The surface that this nanobody covers on its target, a bacterial nitroreductase domain-containing protein, is made largely of loops, with adjoining stretches of strand and helix. One side carries arginine and serine, the middle offers glycine-rich backbone, and the other side combines hydrophobic residues with aspartates. The structures are computed, and every outcome describes a predicted shift in binding rather than a measurement.

Target sequence: MARSKEADVARLYHLQSSHVRSRPLEPPFDADLQPIRFRTYVGSTRTPLPGRDFAIDAPLGAVLEQRRSHREFALRPMPIETLGRLLHASYGVRGTRNVEGVWSCDRPAPSAGARYPLEIYVATQAVEGVPDGLHHYDPRAHELELRREGLAHATLVDLTLGQDMILNSNVVVVITAVPFRTMWKYGQRGYRFLWLDAGHVGQNLYLVATAMGLGPVGIGGFYDEELKAFLALPAEEDTMYVVCIGQPAPAEGRKGP

Starting nanobody sequence: QVKLQESGGGLVQPGESLTLSCAVSVRILRYYALGWYRQAPGKQREMVASISMNGDTKYLDSVKGRFTVSRDNTKNTVKLQMNSLKPEDTAIYYCNAELLFTEGNADYWGQGTQVTVSS

Predicted starting complex, target first:
Amino acid sequence: MARSKEADVARLYHLQSSHVRSRPLEPPFDADLQPIRFRTYVGSTRTPLPGRDFAIDAPLGAVLEQRRSHREFALRPMPIETLGRLLHASYGVRGTRNVEGVWSCDRPAPSAGARYPLEIYVATQAVEGVPDGLHHYDPRAHELELRREGLAHATLVDLTLGQDMILNSNVVVVITAVPFRTMWKYGQRGYRFLWLDAGHVGQNLYLVATAMGLGPVGIGGFYDEELKAFLALPAEEDTMYVVCIGQPAPAEGRKGP
Amino acid sequence: QVKLQESGGGLVQPGESLTLSCAVSVRILRYYALGWYRQAPGKQREMVASISMNGDTKYLDSVKGRFTVSRDNTKNTVKLQMNSLKPEDTAIYYCNAELLFTEGNADYWGQGTQVTVSS
């Protein structure tokens, strides 16, 4: 079948977002137009998380050697402390800084201009002390905000183009972005930075999960607008990436790299 | 847990036909690319036929016109119709399913079914 003209969109974006010496750099928008830096859902049921003060004591070299995508899970209860450690170490708030009157948060992933455009949602199954359902992670309070009660995992299989491993996982992490958090400063080039940020957090999730004996797998295909609707995201917030985390099954199976 | 189970192999005479079937234990088969591979003793595994998510097919040159791959997304099966079988078609035949848009290699394989074409 002949390729549609939509296949040219990636090339056009690459060229138009590239810096060239003959064009002025895109200036920032007015800083007063910046979106809210942290999403909150007023009135939601909140679940405090432990695990902020737990050390991740695995040797880095071993974790890097062991890191793999896992697609075979045995569903068992997961301690709430494990979820808390996972989220804090991957994209929590470690502290705040005031540099020349500008407040910023310190987080465990690099982000262009310290913009931190991402938001974290988790669908949970059999996490002790956490209702099965969809939650938003509030990194400042280290709490979950309930978004949808009831097991979401079967719906997420459908929305992620048939990723059946989700059915036996404890946690499906959906990474979203509010693009203008970054793009007010960097214009069109800033769209590239959203995906780099998501990749950094995705790798943190892989490494932290591996260090704790869990099995992660990244999922890059999903029905973007349907997933956004399922998460009830505001209009300015878009889905970026999904990481599914479960407990590796002891039974044999073929494993990917 | 994705499992693939082949059936329909056996011993046949040259010129006869066989239908291989593979049951694929997934929630939604249409997201998988499917295929049949074979491996004769002492040889490398080779692709025999594939069928994409959109129904596009490809065949090994030596089986074109004799073999037909098909999929049934409602019954979760993929089939290989093998006509005009030759002794060179003797091999273990494997069903394969590939899931896209996940990190790493998401290829799933059956245990294989023996096809023997007597000489």
């Amino acid at each position: 079948m002949a390729r549609s003209k939509e296949a040219d969109v990636a090339r056009l974006y690459h060229l138009q977002s590239s810096h060239v010496r003959s064009r002025p750099l895109e200036p920032p928008f007015d800083a007063d137009l910046q979106p809210i830096r942290f999403r909150t859902y007023v009135g939601s049921t909140r679940t405090p998380l432990p695990g902020r003060d737990f050390a991740i004591d695995a040797p880095l070299g071993a974790v890097l050697e062991q890191r793999r995508s896992h697609r075979e899970f045995a569903l068992r209860p997961m301690p709430i402390e494990t979820l808390g450690r996972l989220l804090h170490a991957s994209y929590g708030v470690r502290g705040t800084r005031n540099v020349e009157g500008v407040w910023s948060c310190d987080r465990p992933a690099p982000s262009a201009g310290a913009r931190y455009p991402l938001e974290i949602y988790v669908a949970t199954q059999a996490v002790e002390g956490v209702p099965d359902g969809l939650h938003h992670y509030d990194p400042r309070a280290h709490e979950l905000e309930l978004r949808r009660e009831g097991l979401a995992h079967a719906t997420l299989v459908d929305l992620t183009l048939g990723q059946d491993m989700i059915l036996n996982s404890n946690v499906v992490v959906v990474i979203t972005a509010v693009p203008f958090r970054t793009m007010w400063k960097y214009g069109q080039r800033g769209y590239r930075f959203l995906w780099l940020d998501a990749g950094h957090v995705g790798q943190n999730l892989y490494l932290v999960a591996t260090a704790m004996g869990l099995g992660p797998v990244g999922i890059g295909g999903f029905y973007d607008e349907e997933l956004k609707a399922f998460l009830a995201l505001p209009a300015e917030e878009d889905t970026m990436y999904v990481v599914c985390i479960g407990q590796p099954a002891p039974a044999e199976g073929r494993k990917g790299p | 847990q994705v499992k693939l189970q082949e059936s329909g192999g056996g011993l046949v005479q040259p010129g006869e036909s066989l239908t291989l079937s593979c049951a694929v234990s997934v929630r939604i088969l249409r997201y998988y690319a499917l295929g049949w591979y074979r491996q004769a003793p002492g040889k490398q595994r080779e692709m025999v036929a594939s069928i994409s998510m959109n129904g596009d097919t490809k065949y090994l040159d030596s089986v074109k016109g004799r073999f037909t791959v098909s999929r049934d997304n409602t019954k979760n099966t993929v089939k290989l119709q093998m006509n005009s079988l030759k002794p060179e078609d003797t091999a273990i035949y494997y069903c394969n399913a590939e899931l896209l848009f996940t990190e790493g290699n998401a290829d799933y394989w059956g245990q294989g079914t023996q096809v023997t074409v007597s000489s």

Residues are numbered sequentially along each chain, not by an antibody scheme. Each round mutates the working design, the best one so far.

Round 1 puts glutamate in place of Gly104, a CDR3 residue that only grazes the target's Ser69, Arg71 and Pro257. The result is a predicted gain, and the mutation enters the working design. Glu104 forms a salt bridge with the target's Arg67 and hydrogen bonds with Ser69, including its backbone, while the binder's Glu103 gives up its backbone bond to Ser69. The carboxylate probably helps by reaching charged and polar partners that glycine cannot.

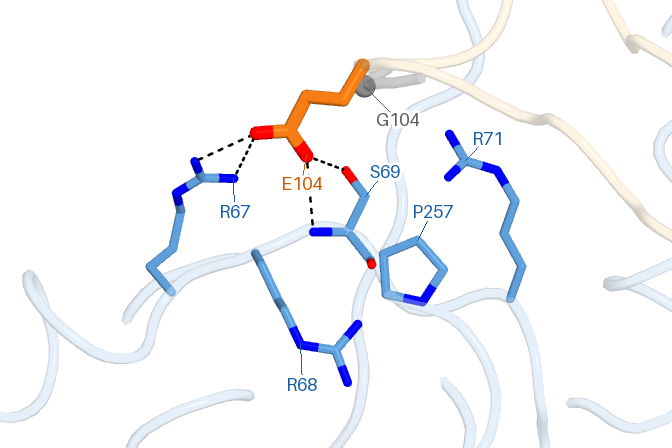
Glutamate in place of Gly104 near the target's Arg67, Ser69 and Arg71, with the old side chain gray, the new one orange and target residues blue. Dashes in these pictures mark polar contacts in a single prediction; the text counts only contacts that most of the models share.

Round 2 tries tyrosine in place of Thr102 and leucine in place of Asn105, both in CDR3. The threonine hydrogen bonds to the target's Arg71 and the backbone of Gly218, and the asparagine's backbone bonds to Arg71. Computed binding goes down sharply, and the pair is discarded. The variant has no reliable placement on the target. Tyrosine may be too large for the threonine's site, but the two mutations cannot be judged separately.

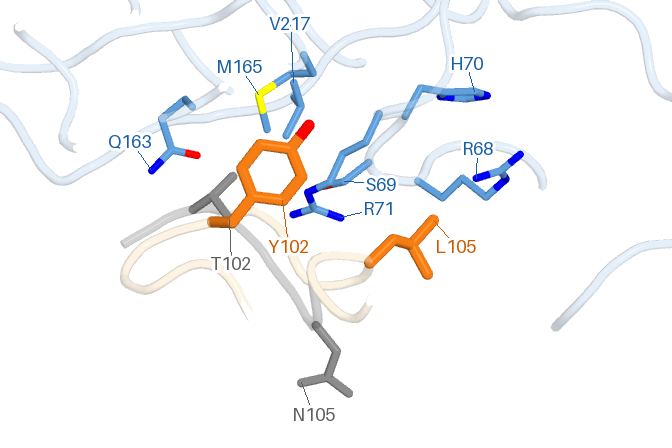
Tyrosine in place of Thr102 and leucine in place of Asn105, laid onto the earlier pose near the target's Ser69, Arg71 and Gln163.

In round 3, CDR1 receives arginine in place of Tyr32, which hydrogen bonds to the target's Asp164 and the backbone of Gly162. This is predicted to destabilize the complex severely, so tyrosine stays. No dependable pose emerges. Although arginine could in principle pair with the aspartate, its flexible chain may be a poor substitute for a hydroxyl held on a rigid ring.

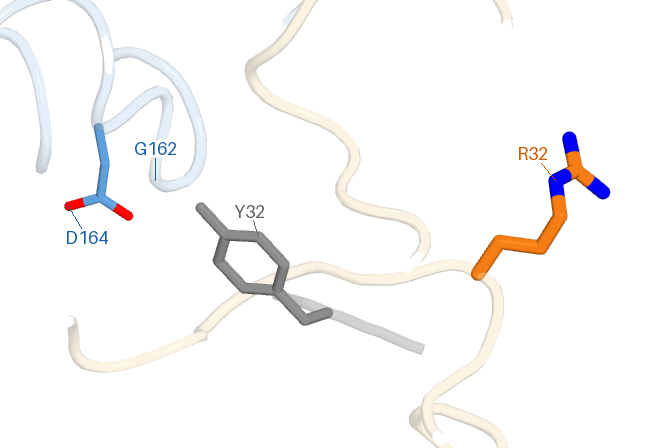
Arginine in place of Tyr32, laid onto the earlier pose beside the target's Gly162 and Asp164.

Round 4 combines phenylalanine in place of Leu100 with leucine in place of Ala106. In CDR3, Leu100 bonds through its backbone to the target's Gln163, and Ala106 rests against Arg71. The predicted loss is large, and neither mutation is kept. The binding geometry becomes uncertain. Both side chains grow, so crowding is plausible at either position.

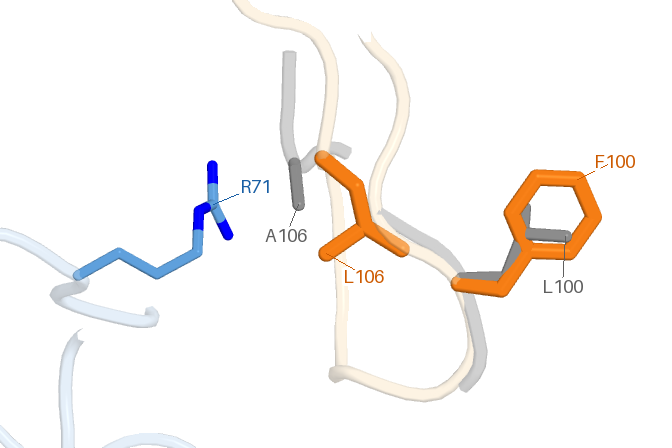
Phenylalanine in place of Leu100 and leucine in place of Ala106, with the target's Arg71.

Round 5 introduces threonine in place of Arg30, a CDR1 residue without lasting target contact, and phenylalanine in place of Leu99, which lies against the target's Gln163 from CDR3. Together they are predicted to weaken binding and are dropped. Thr30 finds no steady partner, while Phe99 touches both Leu161 and Gln163 of the target. The pose shifts, and CDR1 trades some contacts for others. The ring may displace the binder, though an indirect effect of losing Arg30 is also possible.

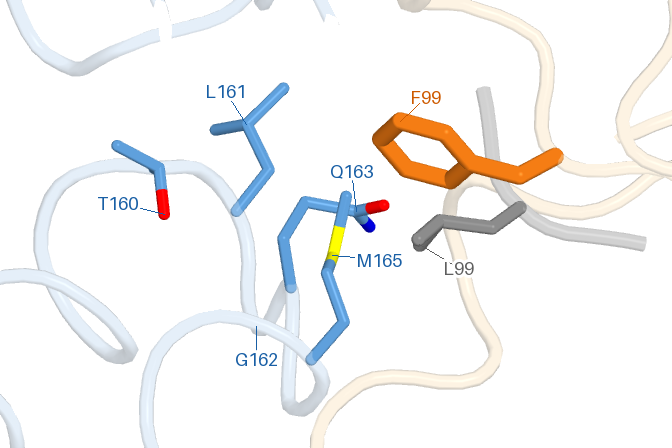
Phenylalanine in place of Leu99, near the target's Leu161, Gly162 and Gln163.

Round 6 places asparagine in place of Asp107, a CDR3 residue with no consistent target partner. Computed binding is essentially unchanged, and the working design keeps aspartate. Asn107 is equally unengaged, which suggests that this charge matters little to the interface.

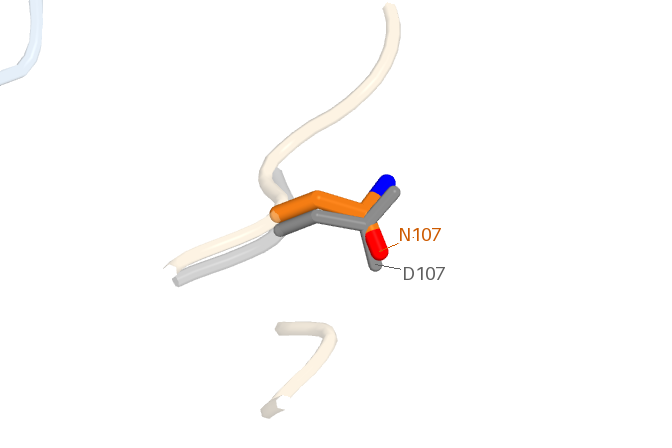
Asparagine in place of Asp107, with no target residue close enough to be drawn.

Round 7 tests phenylalanine in place of Glu103. This CDR3 glutamate lies against the target's Gly218 and Tyr241, hydrogen bonds to that tyrosine, and makes backbone bonds to Arg71 and Gly218. The mutation is predicted to stabilize the complex and is carried forward. Phe103 loses the hydrogen bond to Tyr241 but keeps the packing and backbone bonds, and it restores the backbone bond to Ser69. The binder's Glu104 also gains contacts with Ser69 and Arg71. An aromatic ring probably fills this site without the cost of removing water from a charged group.

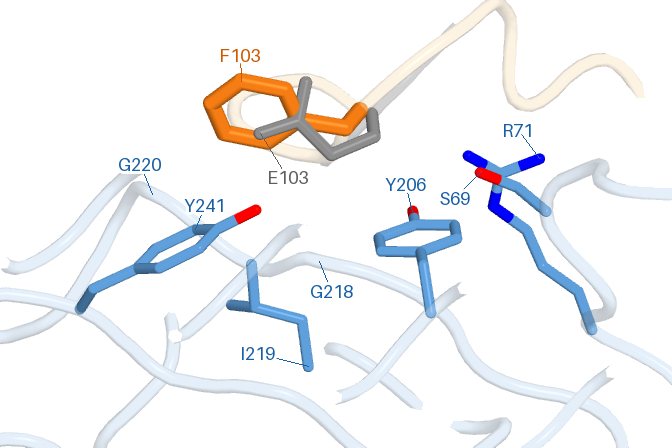
Phenylalanine in place of Glu103, among the target's Ser69, Arg71, Gly218 and Tyr241.

Round 8 brings asparagine in place of Leu99, which contacts the target's Gln163, and asparagine in place of Phe103, which sits against Gly218 and Tyr241. The pair is predicted to be very harmful and is set aside. Asn99 hydrogen bonds to Gln163, and Asn103 to the target's Tyr206 and Tyr241, but the packing against Gln163 and Tyr241 disappears. The new polar bonds apparently fail to repay the lost hydrophobic contact, although each position's share is unknown.

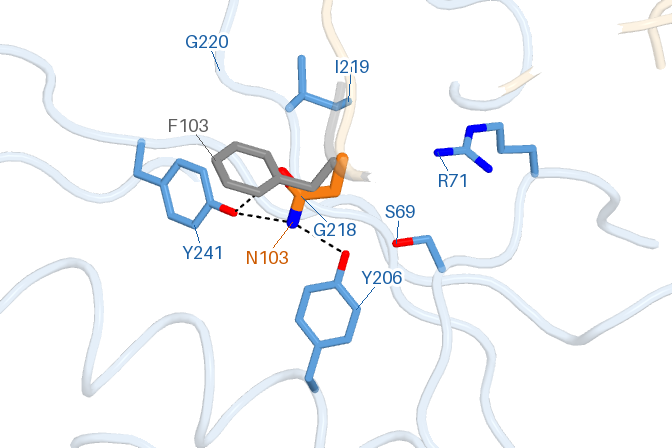
Asparagine in place of Phe103, near the target's Tyr206, Gly218 and Tyr241.

Round 9 alters CDR1 with asparagine in place of Arg27 and glutamate in place of Tyr31. The arginine touches the target's Ala154 and Val157, forms a salt bridge with Asp158 and bonds through its backbone to Asp164. The tyrosine covers Leu161, Gly162 and Tyr223 and hydrogen bonds to Tyr223. A large predicted loss follows, leaving the working design as it was. The variant cannot be positioned with confidence. Lost packing and a more negative loop beside the target's aspartates could both contribute.

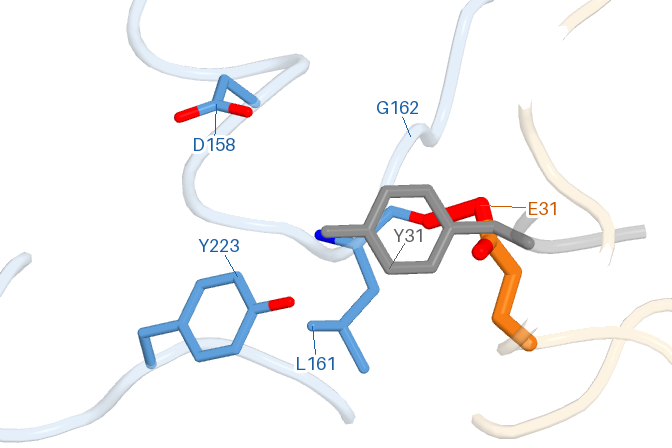
Glutamate in place of Tyr31, near the target's Asp158, Leu161, Gly162 and Tyr223.

Round 10 uses valine in place of Thr102, the hydrogen-bonding partner of the target's Arg71 and Gly218. Computed binding goes down, and threonine is retained. Val102 loses those bonds and merely brushes its surroundings. Because valine has nearly the shape of threonine, the missing hydroxyl is the likely cause.

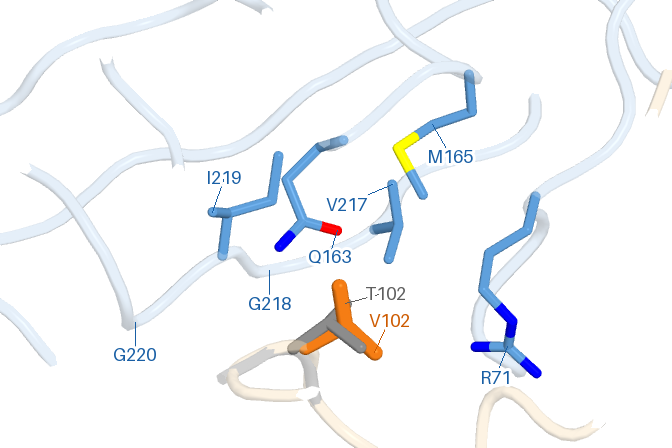
Valine in place of Thr102, near the target's Arg71, Gln163 and Gly218.

Round 11 sets methionine in place of Tyr32, which bonds to the target's Gly162 and Asp164. The mutation is predicted to be harmful and is not adopted. Met32 makes no stable contact, and the binder's Arg27 and Ile28 lose some of theirs. Together with the arginine result, this suggests that tyrosine's ring and hydroxyl help seat CDR1.

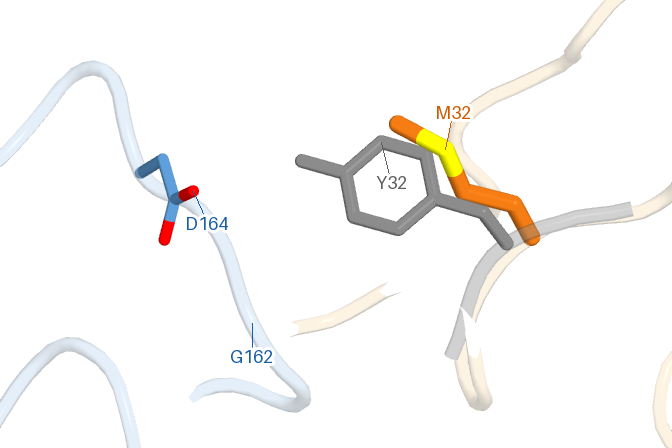
Methionine in place of Tyr32, beside the target's Gly162 and Asp164.

Round 12 returns to asparagine in place of Asp107, which still has no steady target contact in the working design, now carrying Phe103. The mutation is predicted to be harmless but no help, so aspartate remains. Asn107 again finds no partner, consistent with a position outside the interface.

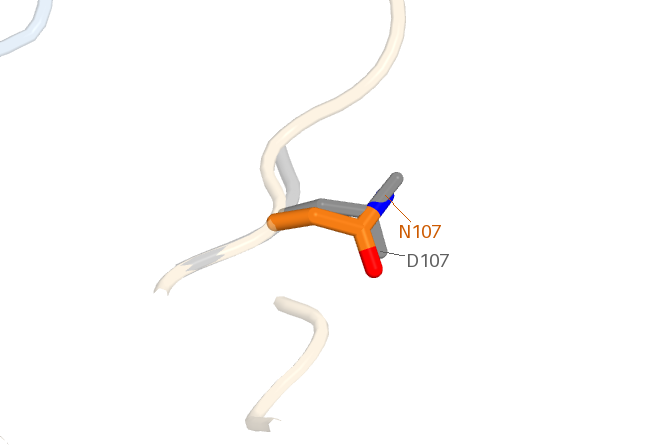
Asparagine in place of Asp107, with no target residue within drawing range.

Round 13 pairs isoleucine in place of Leu99, which contacts the target's Gln163, with tryptophan in place of Tyr108, a CDR3 residue that only skims Arg71 and Met165. The combination is predicted to strengthen binding, and both mutations join the working design. Ile99 touches the target's Gly162 as well as Gln163, while Trp108 lies against Arg71 and hydrogen bonds to Glu72. An indole suits this spot, offering a broad face to arginine and a donor to glutamate, but either mutation could account for the gain.

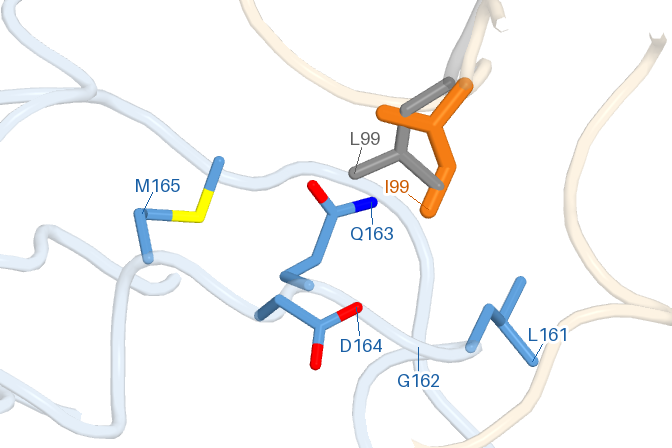
Isoleucine in place of Leu99, near the target's Gly162 and Gln163.

Round 14 examines asparagine in place of Tyr31, whose ring covers the target's Leu161, Gly162 and Tyr223 and whose hydroxyl bonds to Tyr223. Computed binding goes down steeply, and tyrosine is kept. Asn31 touches Leu161 and bonds to its backbone but no longer engages Gly162 or Tyr223, and the binder's Tyr32 loses its bond to Asp164. The patch seems to need a large aromatic group, which would also fit the earlier glutamate variant.

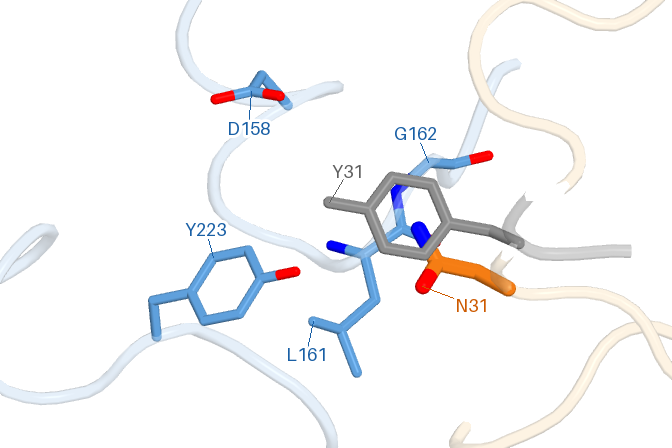
Asparagine in place of Tyr31, near the target's Leu161, Gly162 and Tyr223.

The best design overall is that of round 13, with isoleucine in place of Leu99, phenylalanine in place of Glu103, glutamate in place of Gly104 and tryptophan in place of Tyr108. It shows a large predicted gain over the start, and its interface is modelled with confidence.

Final nanobody sequence: QVKLQESGGGLVQPGESLTLSCAVSVRILRYYALGWYRQAPGKQREMVASISMNGDTKYLDSVKGRFTVSRDNTKNTVKLQMNSLKPEDTAIYYCNAEILFTFENADWWGQGTQVTVSS

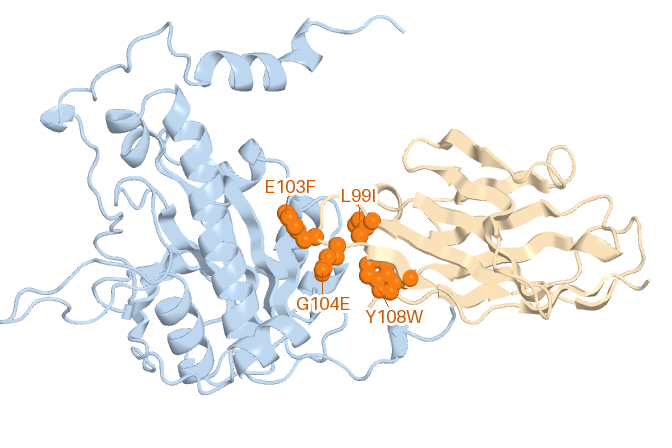
The whole final complex, with the target pale blue, the binder pale orange and side chains that differ from the start as orange spheres.

The predictions favor a CDR3 that bonds to the target's backbone at Gly218, Gly220 and Gly221, the latter two through the binder's Phe101, which was never varied. Along this loop they favor a small hydroxyl side chain at 102, an aromatic ring at 103 against the target's Tyr241, and a carboxylate at 104 facing Arg67 and Ser69. Isoleucine at 99 and tryptophan at 108 are supported as a pair. In CDR1, they favor tyrosine at 31 over the target's Leu161 and Tyr223, and tyrosine at 32 reaching Gly162 and Asp164. They argue against replacing either tyrosine with the non-aromatic residues tried, removing the hydroxyl at 102, enlarging 100 and 106 together, or making both 99 and 103 small and polar. Neutralizing the charge at 107 makes little predicted difference.